# Mutating a minibinder against a polymer-forming cytoskeletal protein

A lone histidine stands among the leucines, isoleucines and prolines of the site studied here, a stretch of strands and loops on a polymer-forming cytoskeletal protein from Bacteroidales. The binder is an 87-residue miniprotein. All structures and effects on binding are computed predictions, not measurements.

Target sequence: MAKQEEINQGISHNTIAAGTVIKGEIRSEGDVRIDGSVEGTISCKGKIIIGTKGEFKGTLTAANIDVMGLIQGEVISENLLSIKSTGKIEGEVTTKTLIIEQEAILHGNCTMISNNENKPKLDVTISPIINKESKTN

Starting binder: SERERLIAETVENSARVARSMYASEYGEDADGAMRDFRRQLTANLREFYARPAGEHRTTYRIRLTLRDKNGRRRVRDLLVTLRARLN

Predicted complex (target, then binder):
Amino acid sequence: MAKQEEINQGISHNTIAAGTVIKGEIRSEGDVRIDGSVEGTISCKGKIIIGTKGEFKGTLTAANIDVMGLIQGEVISENLLSIKSTGKIEGEVTTKTLIIEQEAILHGNCTMISNNENKPKLDVTISPIINKESKTN
Amino acid sequence: SERERLIAETVENSARVARSMYASEYGEDADGAMRDFRRQLTANLREFYARPAGEHRTTYRIRLTLRDKNGRRRVRDLLVTLRARLN
């Protein structure tokens, strides 16, 4: 029975449905979609999608990441991080390429890694100073 | 030159990120603030790359003036840390 690729759906082998809560570690060689709530660590060799109702807190590592829901913590994408218009990330981001749709929110530090053939070690970290201190003067 | 091209690429990638960090605050003229960000970071990168050989980690402060959704001028500071080994 196993093979029924339940609703597969092909390769979305790991979908955490809305209403599901997980605390712990998820490691996957394929893609993972989060529509529920996960706290802990996700490490994925493929793509991670945080759906509109998905929430993640902790450390997230993958080759490519699409964010439509909420992430709090650390996001590390080896290639592309795409924050869609409903997405919000609070914390720290490290990625090679960042695409941010209008209305998406990124609060925190972002480190961009140079392309693999370039300066092998110029790291650029951009940190907003919290709290607009005093707008005047 | 090759260095100037690398600087320009770094500046453009960084400007994209800087723009998004204040996206919810901009009312009107994000383009002006980003032109100012690019100018400042370009100068910072040129200064950074002019340092002697060795490991370097330097934080530059870039001050931006932006106009919020009520038309009011706001000043925001970004810290940009550059880290590299220079030869």
């Amino acid at each position: 029975m196993a093979k029924q690729e339940e609703i597969n759906q092909g390769i979305s082998h790991n979908t955490i449905a809305a209403g599901t809560v997980i605390k712990g570690e998820i490691r996957s060689e394929g893609d993972v979609r989060i529509d529920g709530s996960v706290e802990g660590t996700i490490s994925c060799k493929g793509k991670i999608i945080i759906g509109t109702k998905g929430e993640f807190k902790g450390t997230l590592t993958a080759a490519n990441i699409d964010v439509m829901g909420l992430i709090q913590g650390e996001v590390i994408s080896e290639n592309l991080l795409s924050i869609k218009s409903t997405g919000k990330i609070e914390g720290e981001v490290t990625t090679k390429t960042l695409i941010i749709e209008q209305e998406a929110i990124l609060h925190g530090n972002c480190t961009m890694i140079s392309n693999n053939e370039n300066k092998p070690k110029l790291d650029v970290t951009i940190s907003p100073i919290i709290n607009k201190e005093s707008k005047t003067n | 030159s090759e260095r100037e091209r690398l600087i320009a690429e770094t500046v453009e990638n960084s400007a994209r990120v800087a723009r998004s960090m204040y996206a919810s605050e901009y009312g009107e003229d994000a383009d002006g603030a980003m032109r100012d960000f690019r100018r400042q970071l370009t100068a910072n990168l040129r200064e950074f790359y002019a340092r002697p050989a060795g490991e370097h980690r330097t934080t530059y402060r870039i001050r931006l003036t932006l106009r919020d959704k009520n038309g009011r001028r706001r000043v925001r500071d970004l810290l940009v840390t550059l880290r590299a080994r220079l030869n």

At the start, the binder's second strand pairs with the target backbone from Asp123 to Ile129, while its first helix lies against target residues including Ile100, Met112 and Ile126. Mutations are always in the binder, and residues numbered above 87 always belong to the target. Each design is made from, and compared with, the running best, initially the starting binder.

## Design 1: Leu79Glu and Thr81Ser

What is the predicted binding verdict on Leu79Glu with Thr81Ser?

Result: Indifferent, with no real change. Both positions lie in the binder's second strand and keep their backbone hydrogen bonds, 79 to target Ser127 and 81 to Thr125. Glutamate also rests against Ile129, as leucine does. Backbone pairing needs no particular side chain, which probably explains the tolerance. The starting binder remains the running best.

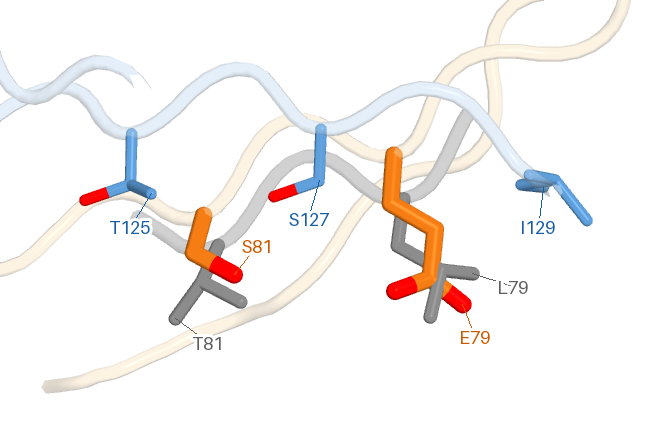
Leu79Glu and Thr81Ser beside target Thr125, Ser127 and Ile129, with old side chains gray, new ones orange and target residues blue. These views use one predicted model apiece and draw its polar contacts as dashes; some don't hold up in repeat predictions, and the text doesn't count them.

## Design 2: Tyr22Arg and Leu82Asn

Which bin suits Tyr22Arg with Leu82Asn: stronger binder, weaker binder or no change?

Result: A much weaker binder, by prediction, with no reliable bound arrangement. In the running best, Tyr22 in the first helix only grazes target Pro128, while strand residue Leu82 sits against Val124. Putting polar asparagine on that greasy surface is a plausible cause, but the arginine may contribute. Both are dropped.

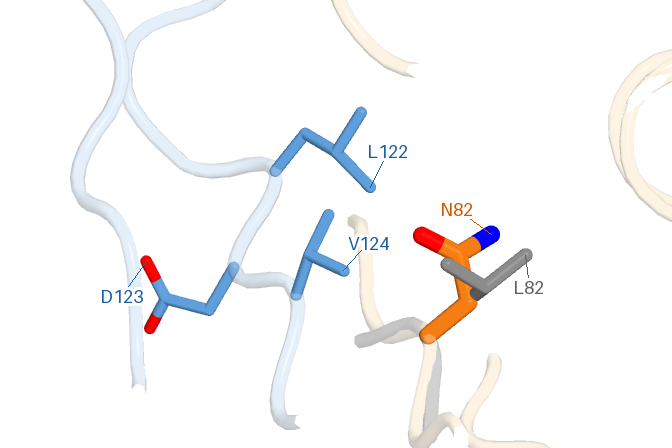
Leu82Asn, laid onto the earlier design's pose, with target Leu122, Asp123 and Val124.

## Design 3: Ser20Ala and Tyr49Phe

Is the Ser20Ala, Tyr49Phe variant a gain, a loss or neutral for binding?

Result: A large predicted gain. In the first helix, Ala20 keeps serine's contact with target Ile100 and adds a backbone hydrogen bond to Leu106. In the second helix, Phe49 settles against Leu122, which tyrosine hardly reaches. Each mutation removes a hydroxyl near hydrophobic target residues, probably allowing a closer fit, though the credit cannot be divided. Both enter the running best.

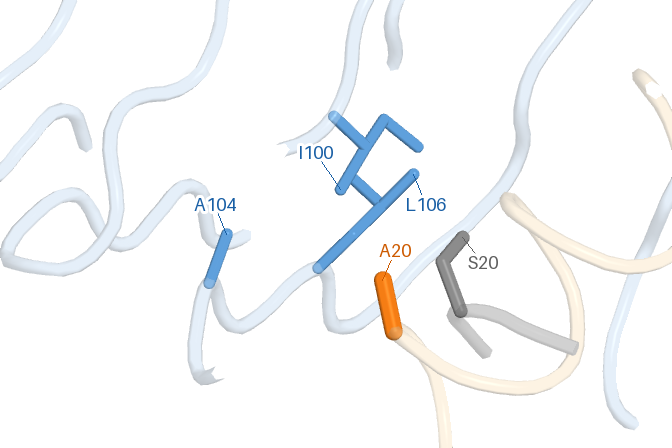
Ser20Ala with target Ile100, Ala104 and Leu106.

## Design 4: Ser14Leu and Tyr22Trp

Do Ser14Leu and Tyr22Trp tend to improve or spoil binding?

Result: They are predicted to spoil it badly. Both sit in the first helix. Leu14 presses on target Met112, Val124 and Ile126, which serine only brushes, and Trp22 loses tyrosine's faint touch on Pro128. Other contacts form, but binder Val17 loses Met112. The added bulk may disturb how the helix sits. Neither is kept.

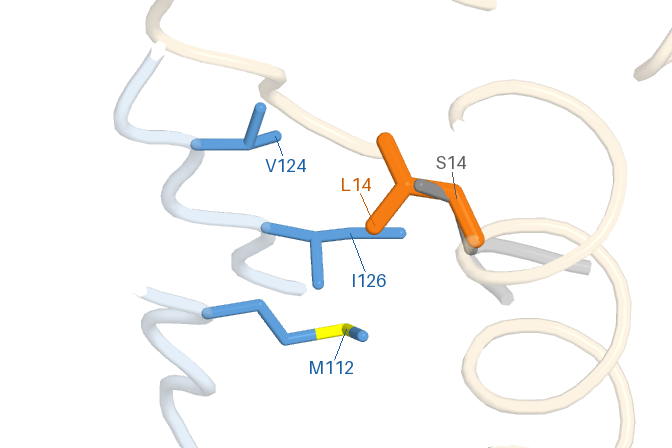
Ser14Leu with target Met112, Val124 and Ile126.

## Design 5: Thr10Leu and Ser14Leu

Does Thr10Leu with Ser14Leu improve binding?

Result: No, it makes predicted binding worse. Leu10, in the first helix, meets target Leu122 just as threonine does. Leu14 again reaches Met112, Val124 and Ile126, and binder Val17 again loses Met112, while Met21 loses Asn109. The repetition suggests that Leu14 crowds the helix, although it is never tested alone. Extra hydrophobic contacts need not mean a better fit, and the running best stands.

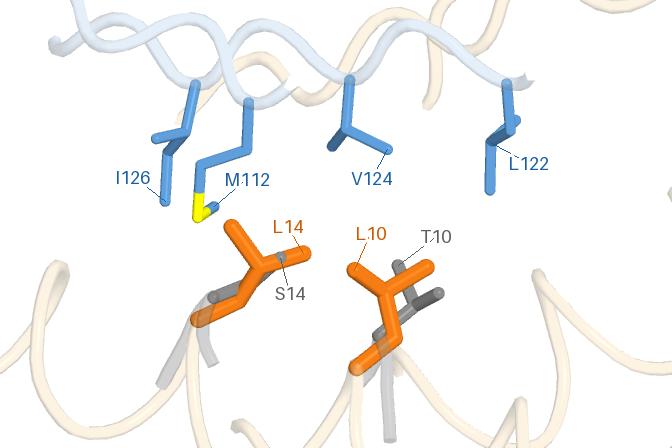
Thr10Leu and Ser14Leu with target Met112, Leu122, Val124 and Ile126.

## Design 6: Ser24Asp

What is the binding verdict on Ser24Asp?

Result: Favorable, with stronger predicted binding. Ser24, in the first helix, only skims target Ile105 and His107. Aspartate forms a hydrogen bond to His107, and a carboxylate is a natural partner for a histidine ring, so this bond is the likely benefit. Elsewhere, binder Val80 gains contact with Ile126 and Met21 loses Leu106. Asp24 joins the running best.

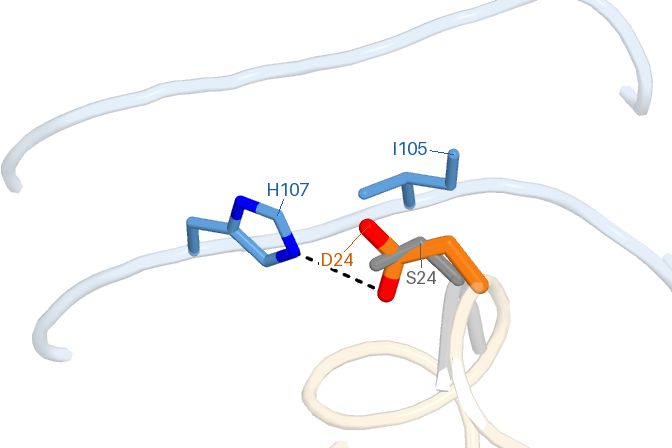
Ser24Asp with target Ile105 and His107.

## Design 7: Arg51Met and Leu79Glu

Does Arg51Met with Leu79Glu sort as a stronger binder, a weaker binder or no change?

Result: No change is predicted. Position 51 lies in a binder loop, where neither side chain makes lasting contact with the target. Glu79 again preserves the backbone bond to Ser127 and the contact with Ile129, so leucine seems dispensable there. Neither mutation is carried forward.

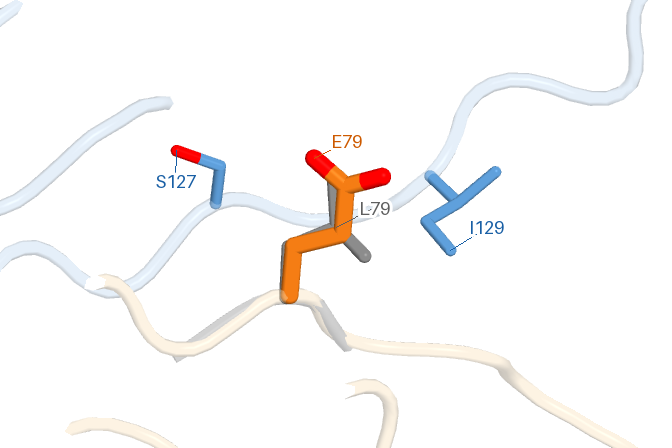
Leu79Glu with target Ser127 and Ile129.

## Design 8: Arg51Met and Thr81Ser

Should Arg51Met with Thr81Ser be labelled a gain, a loss or neutral?

Result: Neutral in the prediction. Met51 again finds no stable partner on the target, and Ser81 holds the backbone bond to Thr125. Binder Met21 regains Leu106 without evident benefit. The running best is unchanged.

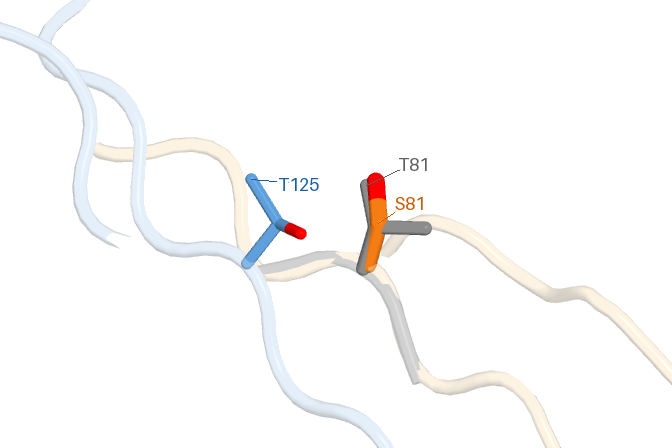
Thr81Ser with target Thr125.

## Design 9: Thr81Ser and Leu86Phe

Would Thr81Ser with Leu86Phe tend to help or harm binding?

Result: It seems to do neither in the model. Ser81 still pairs with target Thr125. At the strand's end, Phe86 reaches Pro120, whereas leucine has no consistent contact. Aromatic rings often sit well on proline, but binder Val80 also loses Ile126, perhaps offsetting any benefit. Both mutations are set aside.

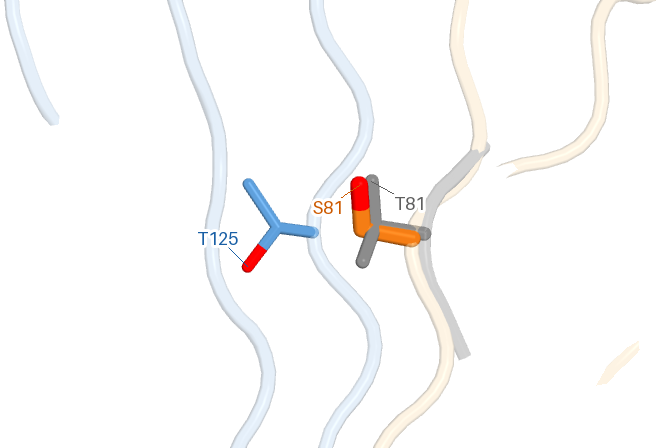
Thr81Ser beside target Thr125.

## Design 10: Arg16Trp and Leu82Ile

Does Arg16Trp with Leu82Ile improve binding?

Result: No, it is predicted to be roughly neutral. Trp16, in the first helix, lies against target Ile100 as arginine does. Ile82 keeps Val124 but gives up Leu122, which binder Thr10 also loses. Set beside the asparagine of design 2, this suggests that position 82 needs hydrophobic character more than an exact shape. The running best stays.

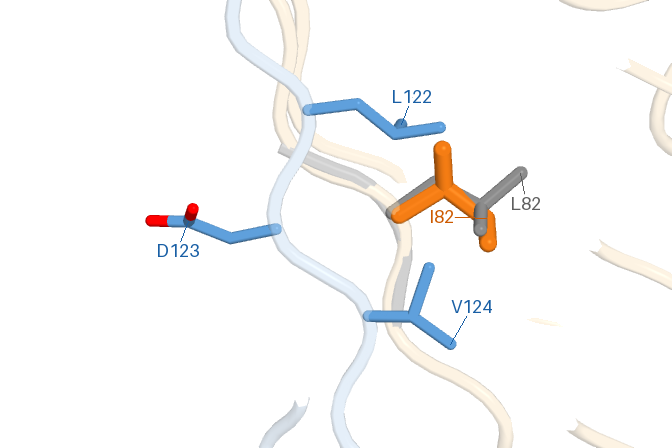
Leu82Ile with target Leu122, Asp123 and Val124.

## Design 11: Ala20Asp and Asp77Thr

How does the binding verdict fall for Ala20Asp with Asp77Thr?

Result: Unfavorable, with far weaker predicted binding and no dependable model of the complex. In the running best, Ala20 nestles against target Ile100 and bonds to the Leu106 backbone, while strand residue Asp77 touches Ile129 and pairs with its backbone. Burying a charge at position 20 is the likelier problem, but Thr77 cannot be cleared. Both are discarded.

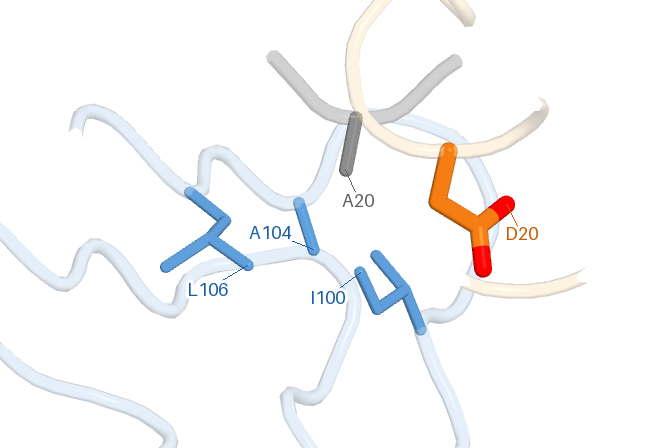
Ala20Asp with target Ile100, Ala104 and Leu106.

## Design 12: Phe49Leu and Ala84Ser

Where does Phe49Leu with Ala84Ser belong: stronger, weaker or unchanged?

Result: Unchanged, as computed. Leu49 gives up phenylalanine's contacts with target Pro120 and Leu122, and strand residue Ser84 trades Leu122 for a slight touch on Lys121. Binder Thr10 and Leu82 also lose Leu122. However, binder Phe48 now meets Leu122, and Arg85 forms a backbone hydrogen bond with Lys121. This target loop appears able to settle in a compensating arrangement. Neither mutation is kept.

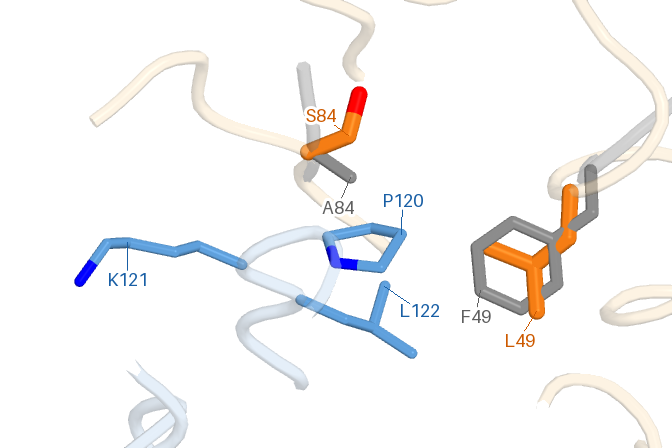
Phe49Leu and Ala84Ser with target Pro120, Lys121 and Leu122.

## Design 13: Leu6Phe and Arg85Lys

Is Leu6Phe with Arg85Lys a gain, a loss or neutral?

Result: Predicted neutral. Early in the first helix, Phe6 takes over leucine's contact with target Leu122, though binder Thr10 loses its own. Near the strand's end, Lys85 only brushes Pro120 and Lys121, like arginine. Both swaps preserve the general chemistry, which may be all these positions need. The running best holds.

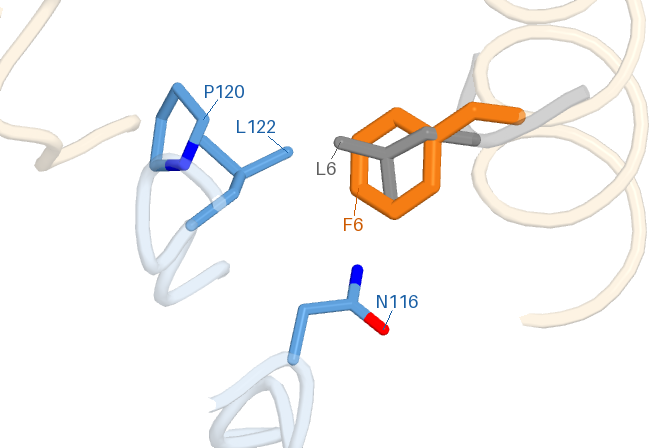
Leu6Phe with target Asn116, Pro120 and Leu122.

## Design 14: Ala20Val

Does Ala20Val tend to improve or spoil binding?

Result: It is predicted to spoil it severely. Valine touches target Ile100 and Leu106, but alanine's backbone hydrogen bond to Leu106 disappears, and binder Val80 loses Ile126. Valine is hydrophobic too, so size and shape are the probable trouble: its branched side chain may hold the helix away from the target backbone. Ala20 stays.

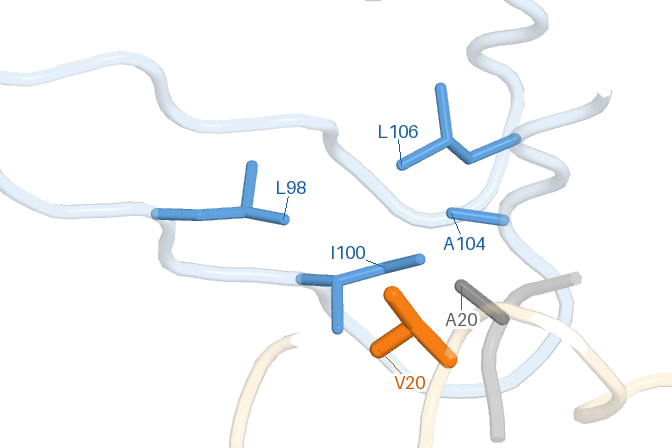
Ala20Val with target Leu98, Ile100, Ala104 and Leu106.

## Design 15: Phe49Tyr and Val80Trp

Does Phe49Tyr with Val80Trp improve binding?

Result: No, it makes predicted binding far worse. Restoring tyrosine at 49 loses target Pro120 and leaves only a glancing contact with Leu122. Strand residue Trp80 touches Val124 as well as valine's partner, Ile126. Design 12 tolerates losing Phe49's contacts, so the bulky tryptophan or the returning hydroxyl may be responsible, and this pair cannot separate them. Neither is adopted.

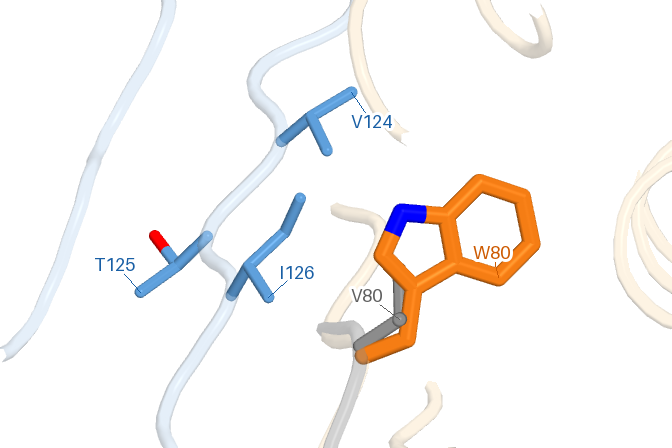
Val80Trp with target Val124, Thr125 and Ile126.

## Design 16: Ala20Glu

What verdict does Ala20Glu receive for binding?

Result: Unfavorable, with much weaker predicted binding and no trustworthy placement on the target. Glutamate brings both length and charge to the spot where alanine fits against target Ile100 and Leu106. Together with the valine and aspartate variants, it points to a tight, nonpolar space. The running best keeps Ala20.

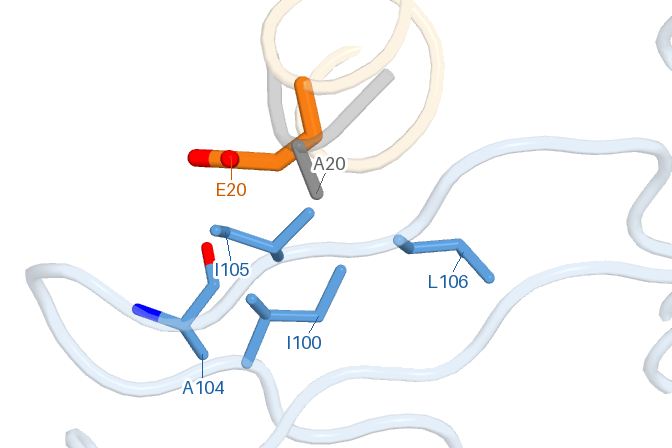
Ala20Glu with target Ile100, Ala104, Ile105 and Leu106.

## Design 17: Thr81Ser

Which bin takes Thr81Ser alone: stronger binder, weaker binder or no change?

Result: No predicted change. The backbone hydrogen bond to target Thr125 persists, so threonine's extra methyl group appears to add little, in agreement with the paired tests. Thr81 is retained.

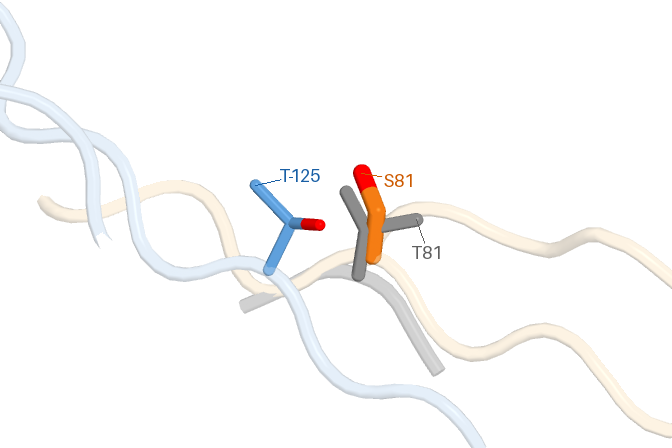
Thr81Ser next to target Thr125.

## The overall best design

Design 6 is the overall best, carrying Ser20Ala, Ser24Asp and Tyr49Phe. Its interface is modelled with confidence, and it is predicted to bind far better than the starting binder.

Final binder: SERERLIAETVENSARVARAMYADEYGEDADGAMRDFRRQLTANLREFFARPAGEHRTTYRIRLTLRDKNGRRRVRDLLVTLRARLN

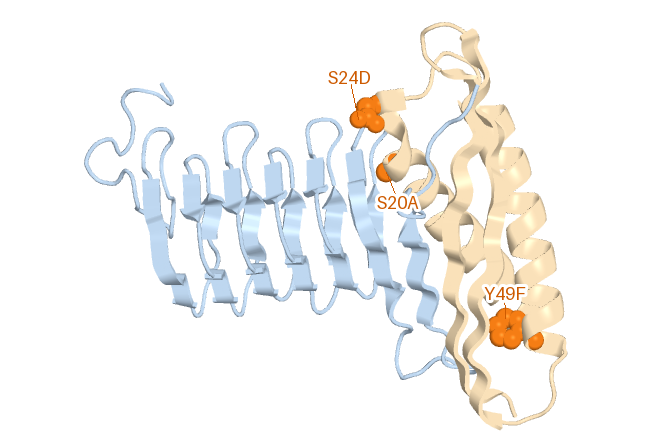
The final complex, with the target pale blue, the binder pale orange and the side chains that differ from the start as orange spheres.

## What this target wants from a binder

The predictions favor a strand that pairs with the target backbone through binder positions 77, 79, 81 and 83. Side chains at 79 and 81 have some latitude. Between these positions, Leu78, Val80 and Leu82 cover target Pro128, Ile126 and Val124, and isoleucine also appears to serve at 82.

On the first helix, the predictions favor alanine at 20, close to target Ile100 and Leu106, and aspartate at 24 to hydrogen-bond with His107. Binder Val17 and Met21 supply hydrophobic packing around Ile126, with Val17 also reaching Met112. Phe49 and its neighbors in space cover target Leu122, a region that accepts more than one nonpolar arrangement.

The clearest thing to avoid is a larger or charged side chain at 20. Leucine at 14, tryptophan at 80, asparagine at 82 and replacements for Tyr22 are also suspect, though each is tested only alongside another mutation. Overall, the predictions favor a close fit and a well-placed hydrogen bond over added bulk.